# Designing a minibinder for a RusA-like endonuclease

An arginine stands out on the strands of this binding site, offering a positive charge at its tip and a long stem to pack against. It belongs to our target, the Holliday junction resolvase RusA-like endonuclease from Maritalea, whose sequence here may be just one domain.

Target: MIHLTCKHMPPSVNDCFANNRKTGGRHRTKRYATWANAAGYDLKAQKRNAFIAGAFTIAIVLDRKSMRSNSDIDNRVKPILDLLQTLDFIKDDKFCERLTVEKGTVEGGGFEIFLDEITVKEAA

Starting minibinder: EEVYRYPGFELRIRRDGDYVRITVTFNSNDGVYIRFARFLQKYKRRYGYSAKLQLTGDSYVFTIRVSRRSAEGFLRRLREWIERNARQ

All structures are computed, and every verdict on binding comes from a prediction about the interface, not from a measurement. Each trial mutates the template, the best design so far, which stays in place unless a variant beats it. Residues belong to the binder unless marked as the target's.

## Trial 1

Problem: What does R38A/L53H/Y60F do to the starting design?

Solution: It is predicted to diminish binding sharply. In the template, R38 on helix 1 forms a salt bridge with target E112, L53 on strand 4 rests on target D116 and I118, and Y60 on strand 5 hydrogen-bonds to target T57. The variant has no reliable placement, perhaps because it gives up both a charge and a hydroxyl.

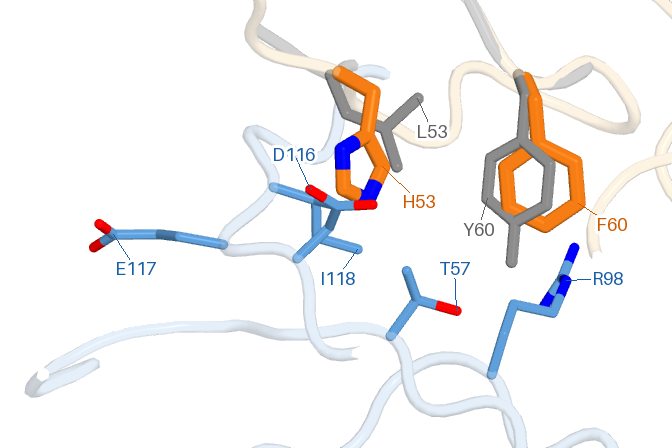
L53H/Y60F overlaid on the template's pose near target T57, R98 and I118, with old side chains gray, new ones orange and target residues blue. Each close-up shows one of several predicted models, with close polar atoms joined by dashes; the text counts only contacts that most of the models share.

## Trial 2

Problem: How does L53M/Y60I fare?

Solution: Predicted binding is greatly reduced. Both replacements are hydrophobic, but isoleucine cannot reproduce the hydrogen bond from Y60 to target T57. With the pose uncertain, neither mutation can be singled out.

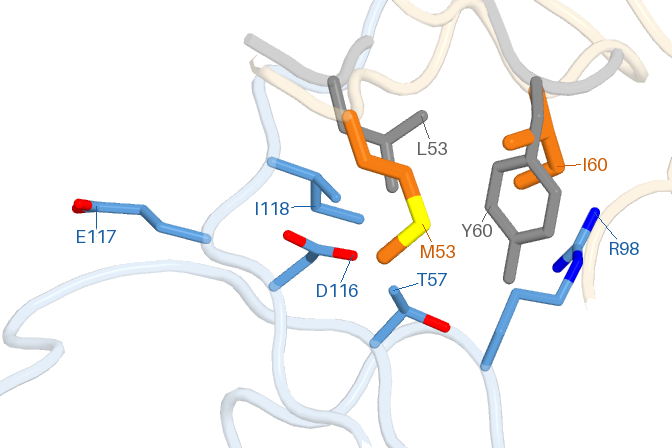
L53M/Y60I overlaid on the template's pose near target T57, R98 and I118.

## Trial 3

Problem: What follows from L53F/F62L, on neighboring strands?

Solution: The pair underperforms badly in silico, with no dependable pose. F62 only grazes target D116, while L53 lies against target D116 and I118, where a ring may be too bulky.

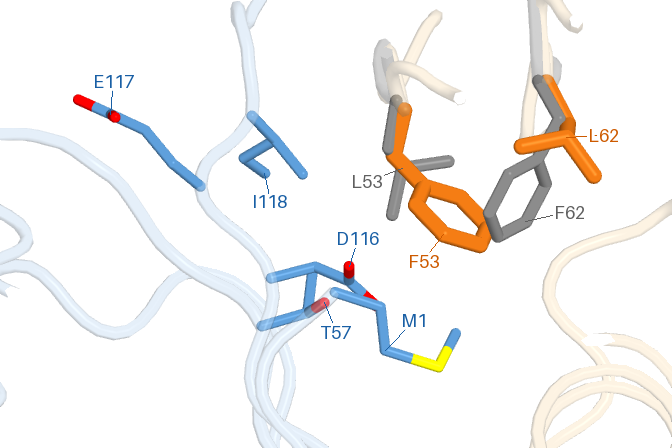
L53F/F62L with target M1, D116 and I118.

## Trial 4

Problem: How does I34F/T56A compare with the template?

Solution: It comes out behind in the prediction. I34 on helix 1 nestles against target A59, V61 and E102, whereas T56 on strand 4 skims the target's tail. Phenylalanine may fit the helix's patch poorly, though the pose is too uncertain to tell.

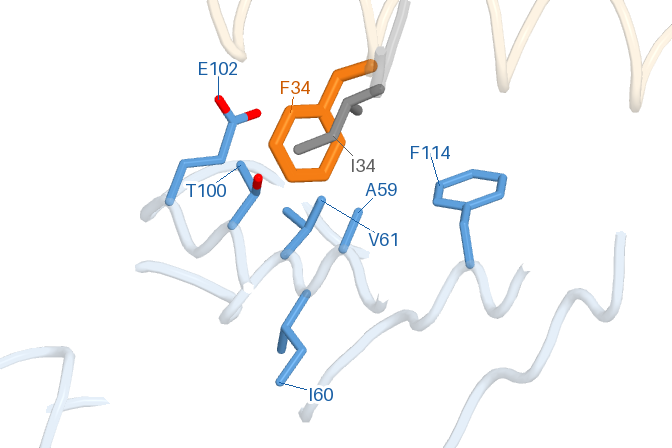
I34F with target A59, V61 and E102.

## Trial 5

Problem: What is the effect of L55M/G57F?

Solution: It is expected to reduce affinity substantially. L55 on strand 4 pairs its backbone with target T119 and K121, and loop residue G57 continues the pairing with target K121. Losing glycine's flexibility might disturb this arrangement, but no trustworthy pose emerges.

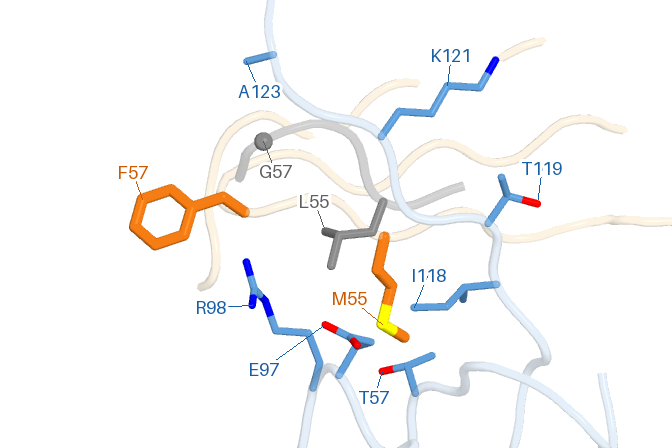
L55M/G57F overlaid on the template's pose near target I118, T119 and K121.

## Trial 6

Problem: Where does Y33F/R38T/Q54W/L55E land?

Solution: It falls far behind in the prediction and cannot be placed with confidence. Y33 on helix 1 loses the hydroxyl that bonds to target D116, and R38 loses its charge. Tryptophan adds bulk where Q54 meets target K121, while glutamate brings charge where L55 covers hydrophobic target I118.

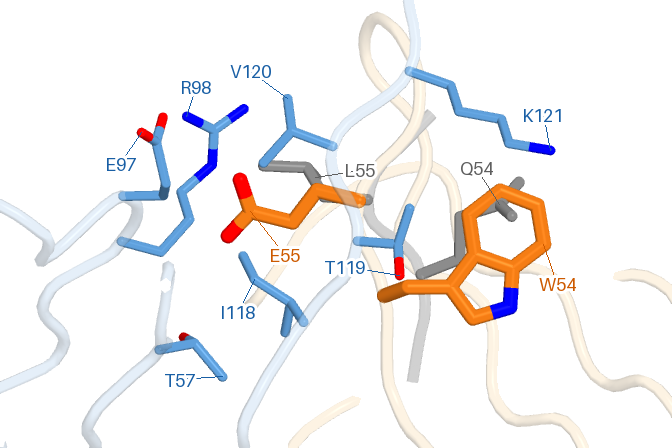
Q54W/L55E overlaid on the template's pose near target I118, T119 and K121.

## Trial 7

Problem: What happens with I34T/A37G/L53P/D58N?

Solution: Predicted binding is reduced. T34 touches target F114 in place of target A59, V61 and E102, and G37 hardly reaches target M1 and F114, which A37 contacts. P53 still packs but, lacking an amide hydrogen, loses the backbone bond to target T119. In the loop, N58 gives up the salt bridge to target R98. New contacts from Y33 and F62 to target M1 apparently fail to compensate.

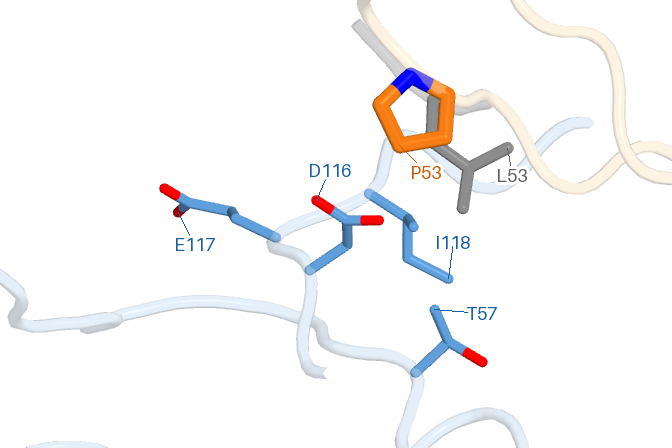
L53P with target D116, E117 and I118.

## Trial 8

Problem: How does the interface take Q54D/L55Y/Y60T?

Solution: Affinity is expected to drop steeply, and the pose is unresolved. Aspartate could in principle pair with target K121. However, tyrosine enlarges position 55 beside target R98 and I118, and threonine removes the ring that Y60 lays on target T57 and R98.

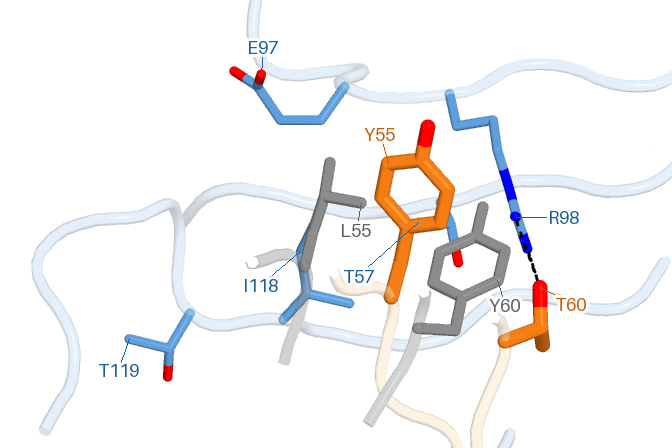
L55Y/Y60T with target T57, R98 and I118.

## Trial 9

Problem: What comes of S28T/Y33M/L53Y?

Solution: The variant underperforms by a wide margin in silico. Threonine retains a hydroxyl where loop residue S28 bonds to target R98, but methionine lacks the ring that Y33 sets on target T57, A59 and F114. Position 53 again grows bulkier. Without a credible pose, the cause stays open.

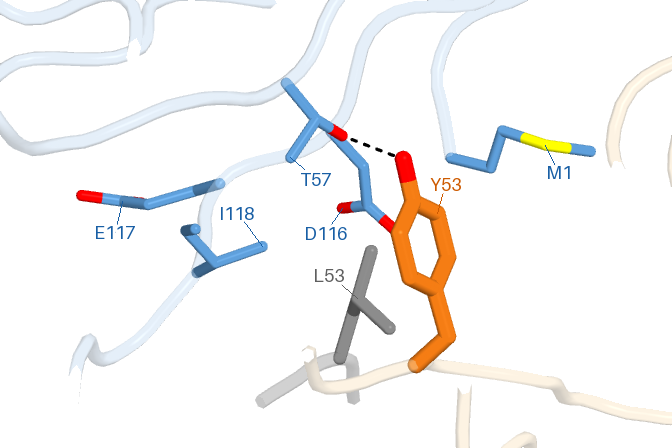
L53Y with target D116, E117 and I118.

## Trial 10

Problem: What does A37L/L53A/S70N do?

Solution: It is predicted to diminish binding. It adds bulk toward target M1 and F114, trims it beside target D116 and I118, and changes S70 on helix 2, which has no lasting target contact. The variant's placement is uncertain, so contacts cannot explain the loss.

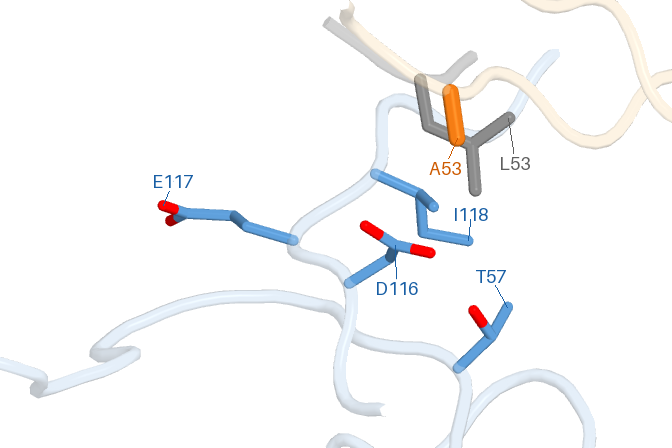
L53A with target D116, E117 and I118.

## Trial 11

Problem: How does S28H/Y33F/R38Y perform?

Solution: Predicted binding is much reduced, with no settled pose. The hydroxyls that S28 and Y33 offer to target R98 and D116 disappear, as does the charge facing target E112. These combined polar losses may be responsible.

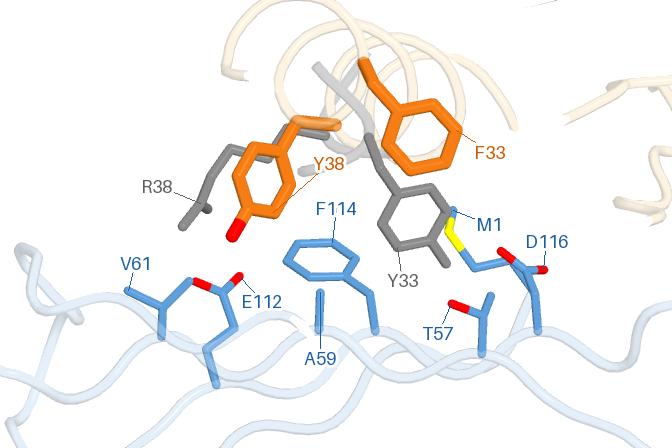
Y33F/R38Y overlaid on the template's pose near target E112, F114 and D116.

## Trial 12

Problem: What should we expect from Y33K/L53S/Q54L/L55K?

Solution: It is predicted to diminish binding severely. Lysines replace Y33 and L55, both near the positive target R98, while serine and leucine swap the polar and hydrophobic roles of positions 53 and 54. Charge repulsion is plausible, but no firm pose supports it.

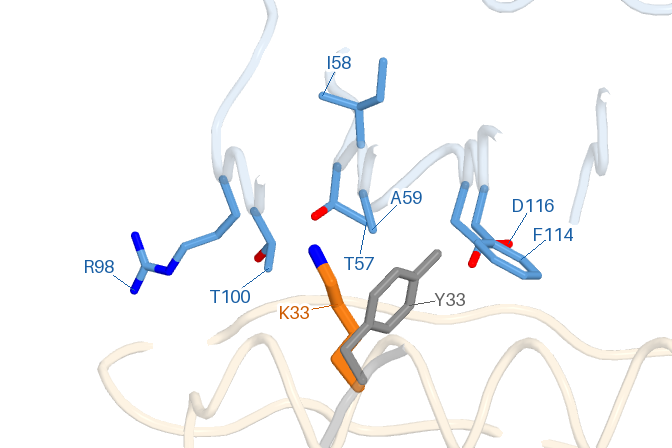
Y33K overlaid on the template's pose near target A59, R98 and F114.

## Trial 13

Problem: How does Y33F/R38L/D58Y/Y60R turn out?

Solution: It comes out far behind in the prediction, without a convincing pose. Besides losing the Y33 hydroxyl, it removes the charges that pair with target E112 and R98 and puts an arginine next to the latter. The charge match probably suffers.

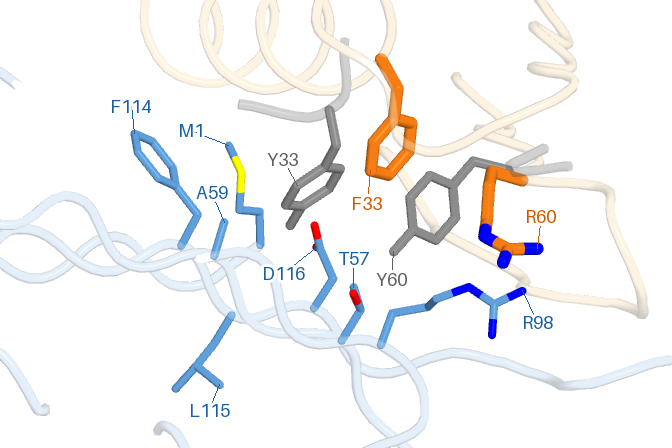
Y33F/Y60R overlaid on the template's pose near target T57, R98 and D116.

## Trial 14

Problem: What does A37L/Q41H, on helix 1, do?

Solution: It is predicted to boost binding greatly and becomes the template. L37 meets target M1 and F114 as alanine does, but offers more hydrophobic surface. H41 keeps the packing on target H3 and adds a hydrogen bond. Either or both may drive the gain.

Nearby, I34 reaches target T100 and R38 bonds to the backbone of target T105. Y33 leaves target F114 and switches its hydrogen bond from target D116 to target T57, which Y60 no longer bonds to.

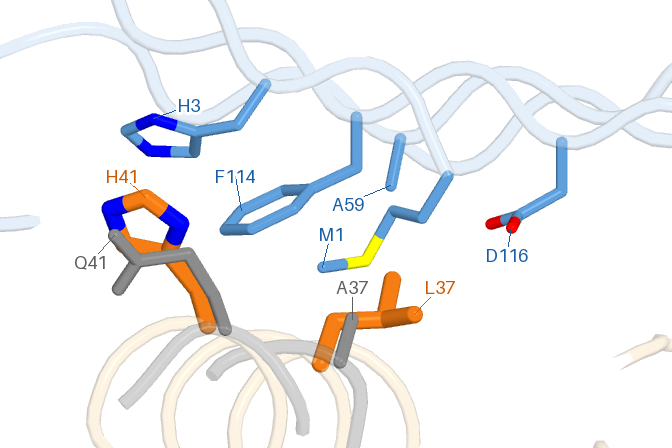
A37L/Q41H with target M1, H3 and F114.

## Trial 15

Problem: What is the effect of L37Y/R38K/L53I/L55I?

Solution: Affinity is expected to fall sharply, and the pose becomes doubtful. Tyrosine may crowd target M1 and F114, and the isoleucines change the shape presented to target I118. Lysine keeps the charge but may not engage both target E112 and T105 as arginine does.

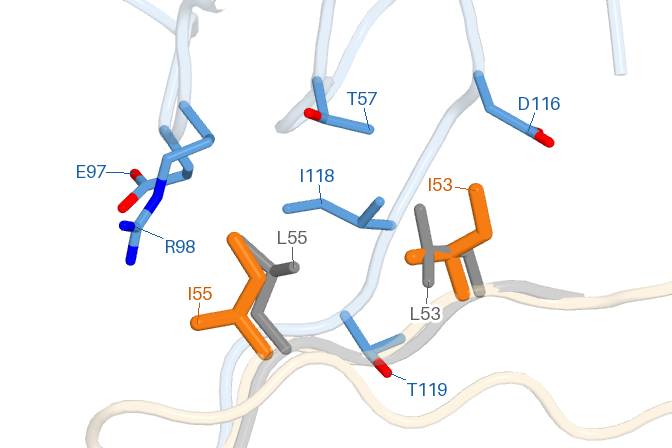
L53I/L55I with target D116, I118 and T119.

## Trial 16

Problem: How does G31S/A51M/L53A/Y60P compare?

Solution: It outperforms the template in silico and replaces it. S31 on helix 1 brushes target E102, and M51 on strand 4 newly reaches target M1. A53 lets go of target I118, keeps target D116 and restores the backbone bond to target T119. P60 rests on target R98, which Y60 by now only skims.

D30 gains a salt bridge with target R98 and contact with target T100, and L55 reaches target E97, while S28 and Y33 lose their hydrogen bonds. No single mutation can take the credit. Since A37L and L53A both feature in the weaker prediction of trial 10, context seems to matter.

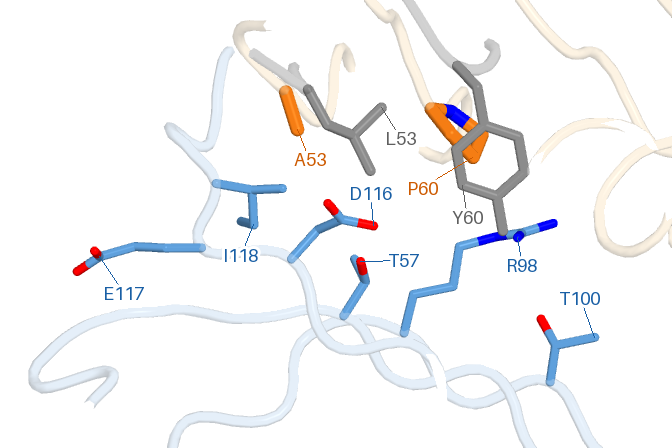
L53A/Y60P with target R98, D116 and I118.

## Trial 17

Problem: What follows from D30F/I34S/R38L/P60M?

Solution: Predicted binding is drastically reduced. The charges facing target R98 and E112 vanish, serine offers little to the patch around target V61, and methionine replaces the compact proline against target R98. Any of these could explain why no reliable pose forms.

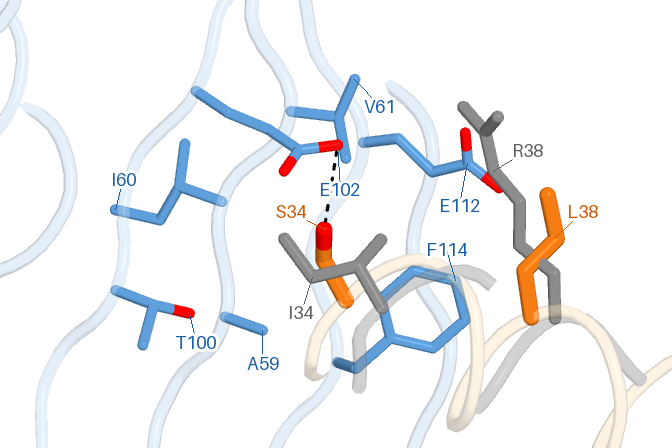
I34S/R38L with target V61, E112 and F114.

## Trial 18

Problem: Where does R38S/A53L land?

Solution: It lags far behind in the prediction, with an uncertain pose. Serine is uncharged and too short to stand in for R38 at target E112 and T105. Leucine at 53, beside target D116, is tolerated in earlier templates, so the lost arginine is the likelier cause, though it is not tested alone.

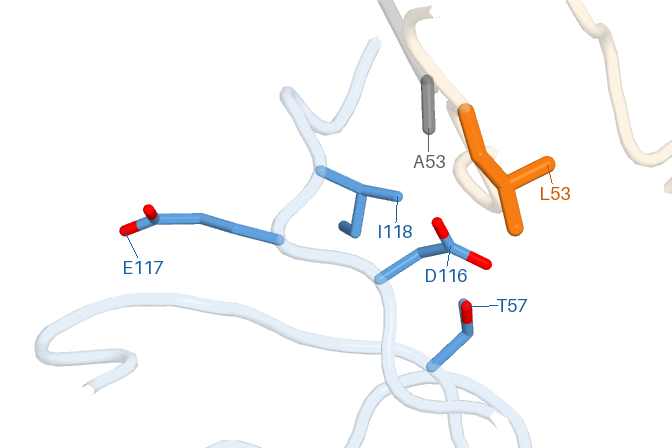
A53L overlaid on the template's pose near target D116, E117 and I118.

## Trial 19

Problem: What does N29S/Q54A/T56A do?

Solution: It is expected to enhance affinity and is carried forward. S29, like N29, stays clear of the target in its loop. A54 still touches target K121, A56 still grazes target K121, E122 and A123, and I34 loses contact with target A59. These contacts do not explain the gain.

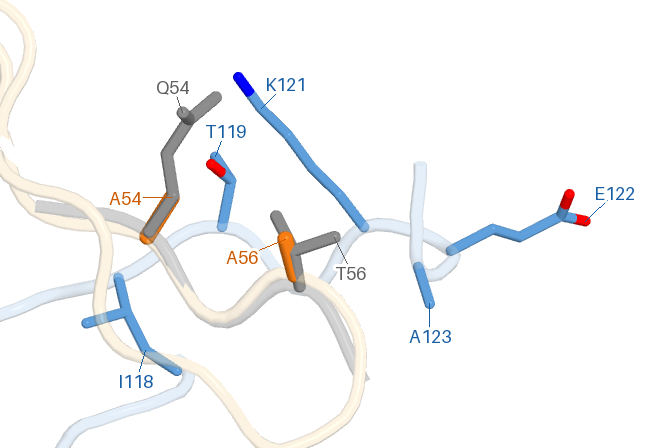
Q54A/T56A with target K121, E122 and A123.

## What this target wants

The best design combines the mutations of trials 14, 16 and 19. Its modelled interface is confident, and its predicted binding is far better than at the start.

Final minibinder: EEVYRYPGFELRIRRDGDYVRITVTFNSSDSVYIRFLRFLHKYKRRYGYSMKAALAGDSPVFTIRVSRRSAEGFLRRLREWIERNARQ

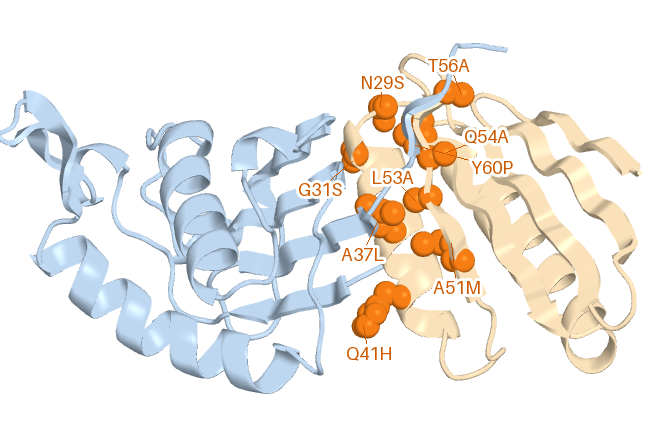
The final complex, with the target pale blue, the binder pale orange and side chains that differ from the start as orange spheres.

On helix 1, the predictions favor aliphatic side chains at the center: I34 against target V61, T100 and E102, and L37 against target M1 and F114. Around them, Y33 rests on target T100, D30 pairs with target R98, H41 bonds to target H3, and R38 engages target E112, F114 and the backbone of target T105.

Along strand 4 and the following loop, they favor backbone pairing from A53, L55 and G57 to target T119 and K121. Small side chains suit 53, 54 and 56 in this design, L55 covers target I118, and the compact P60 on strand 5 meets target R98.

The predictions argue against replacing R38, Y33, I34 or L55, placing rings or proline at 53, and adding positive charge near target R98. Because every trial changes several residues, these are trends across combinations, not rules established for single positions.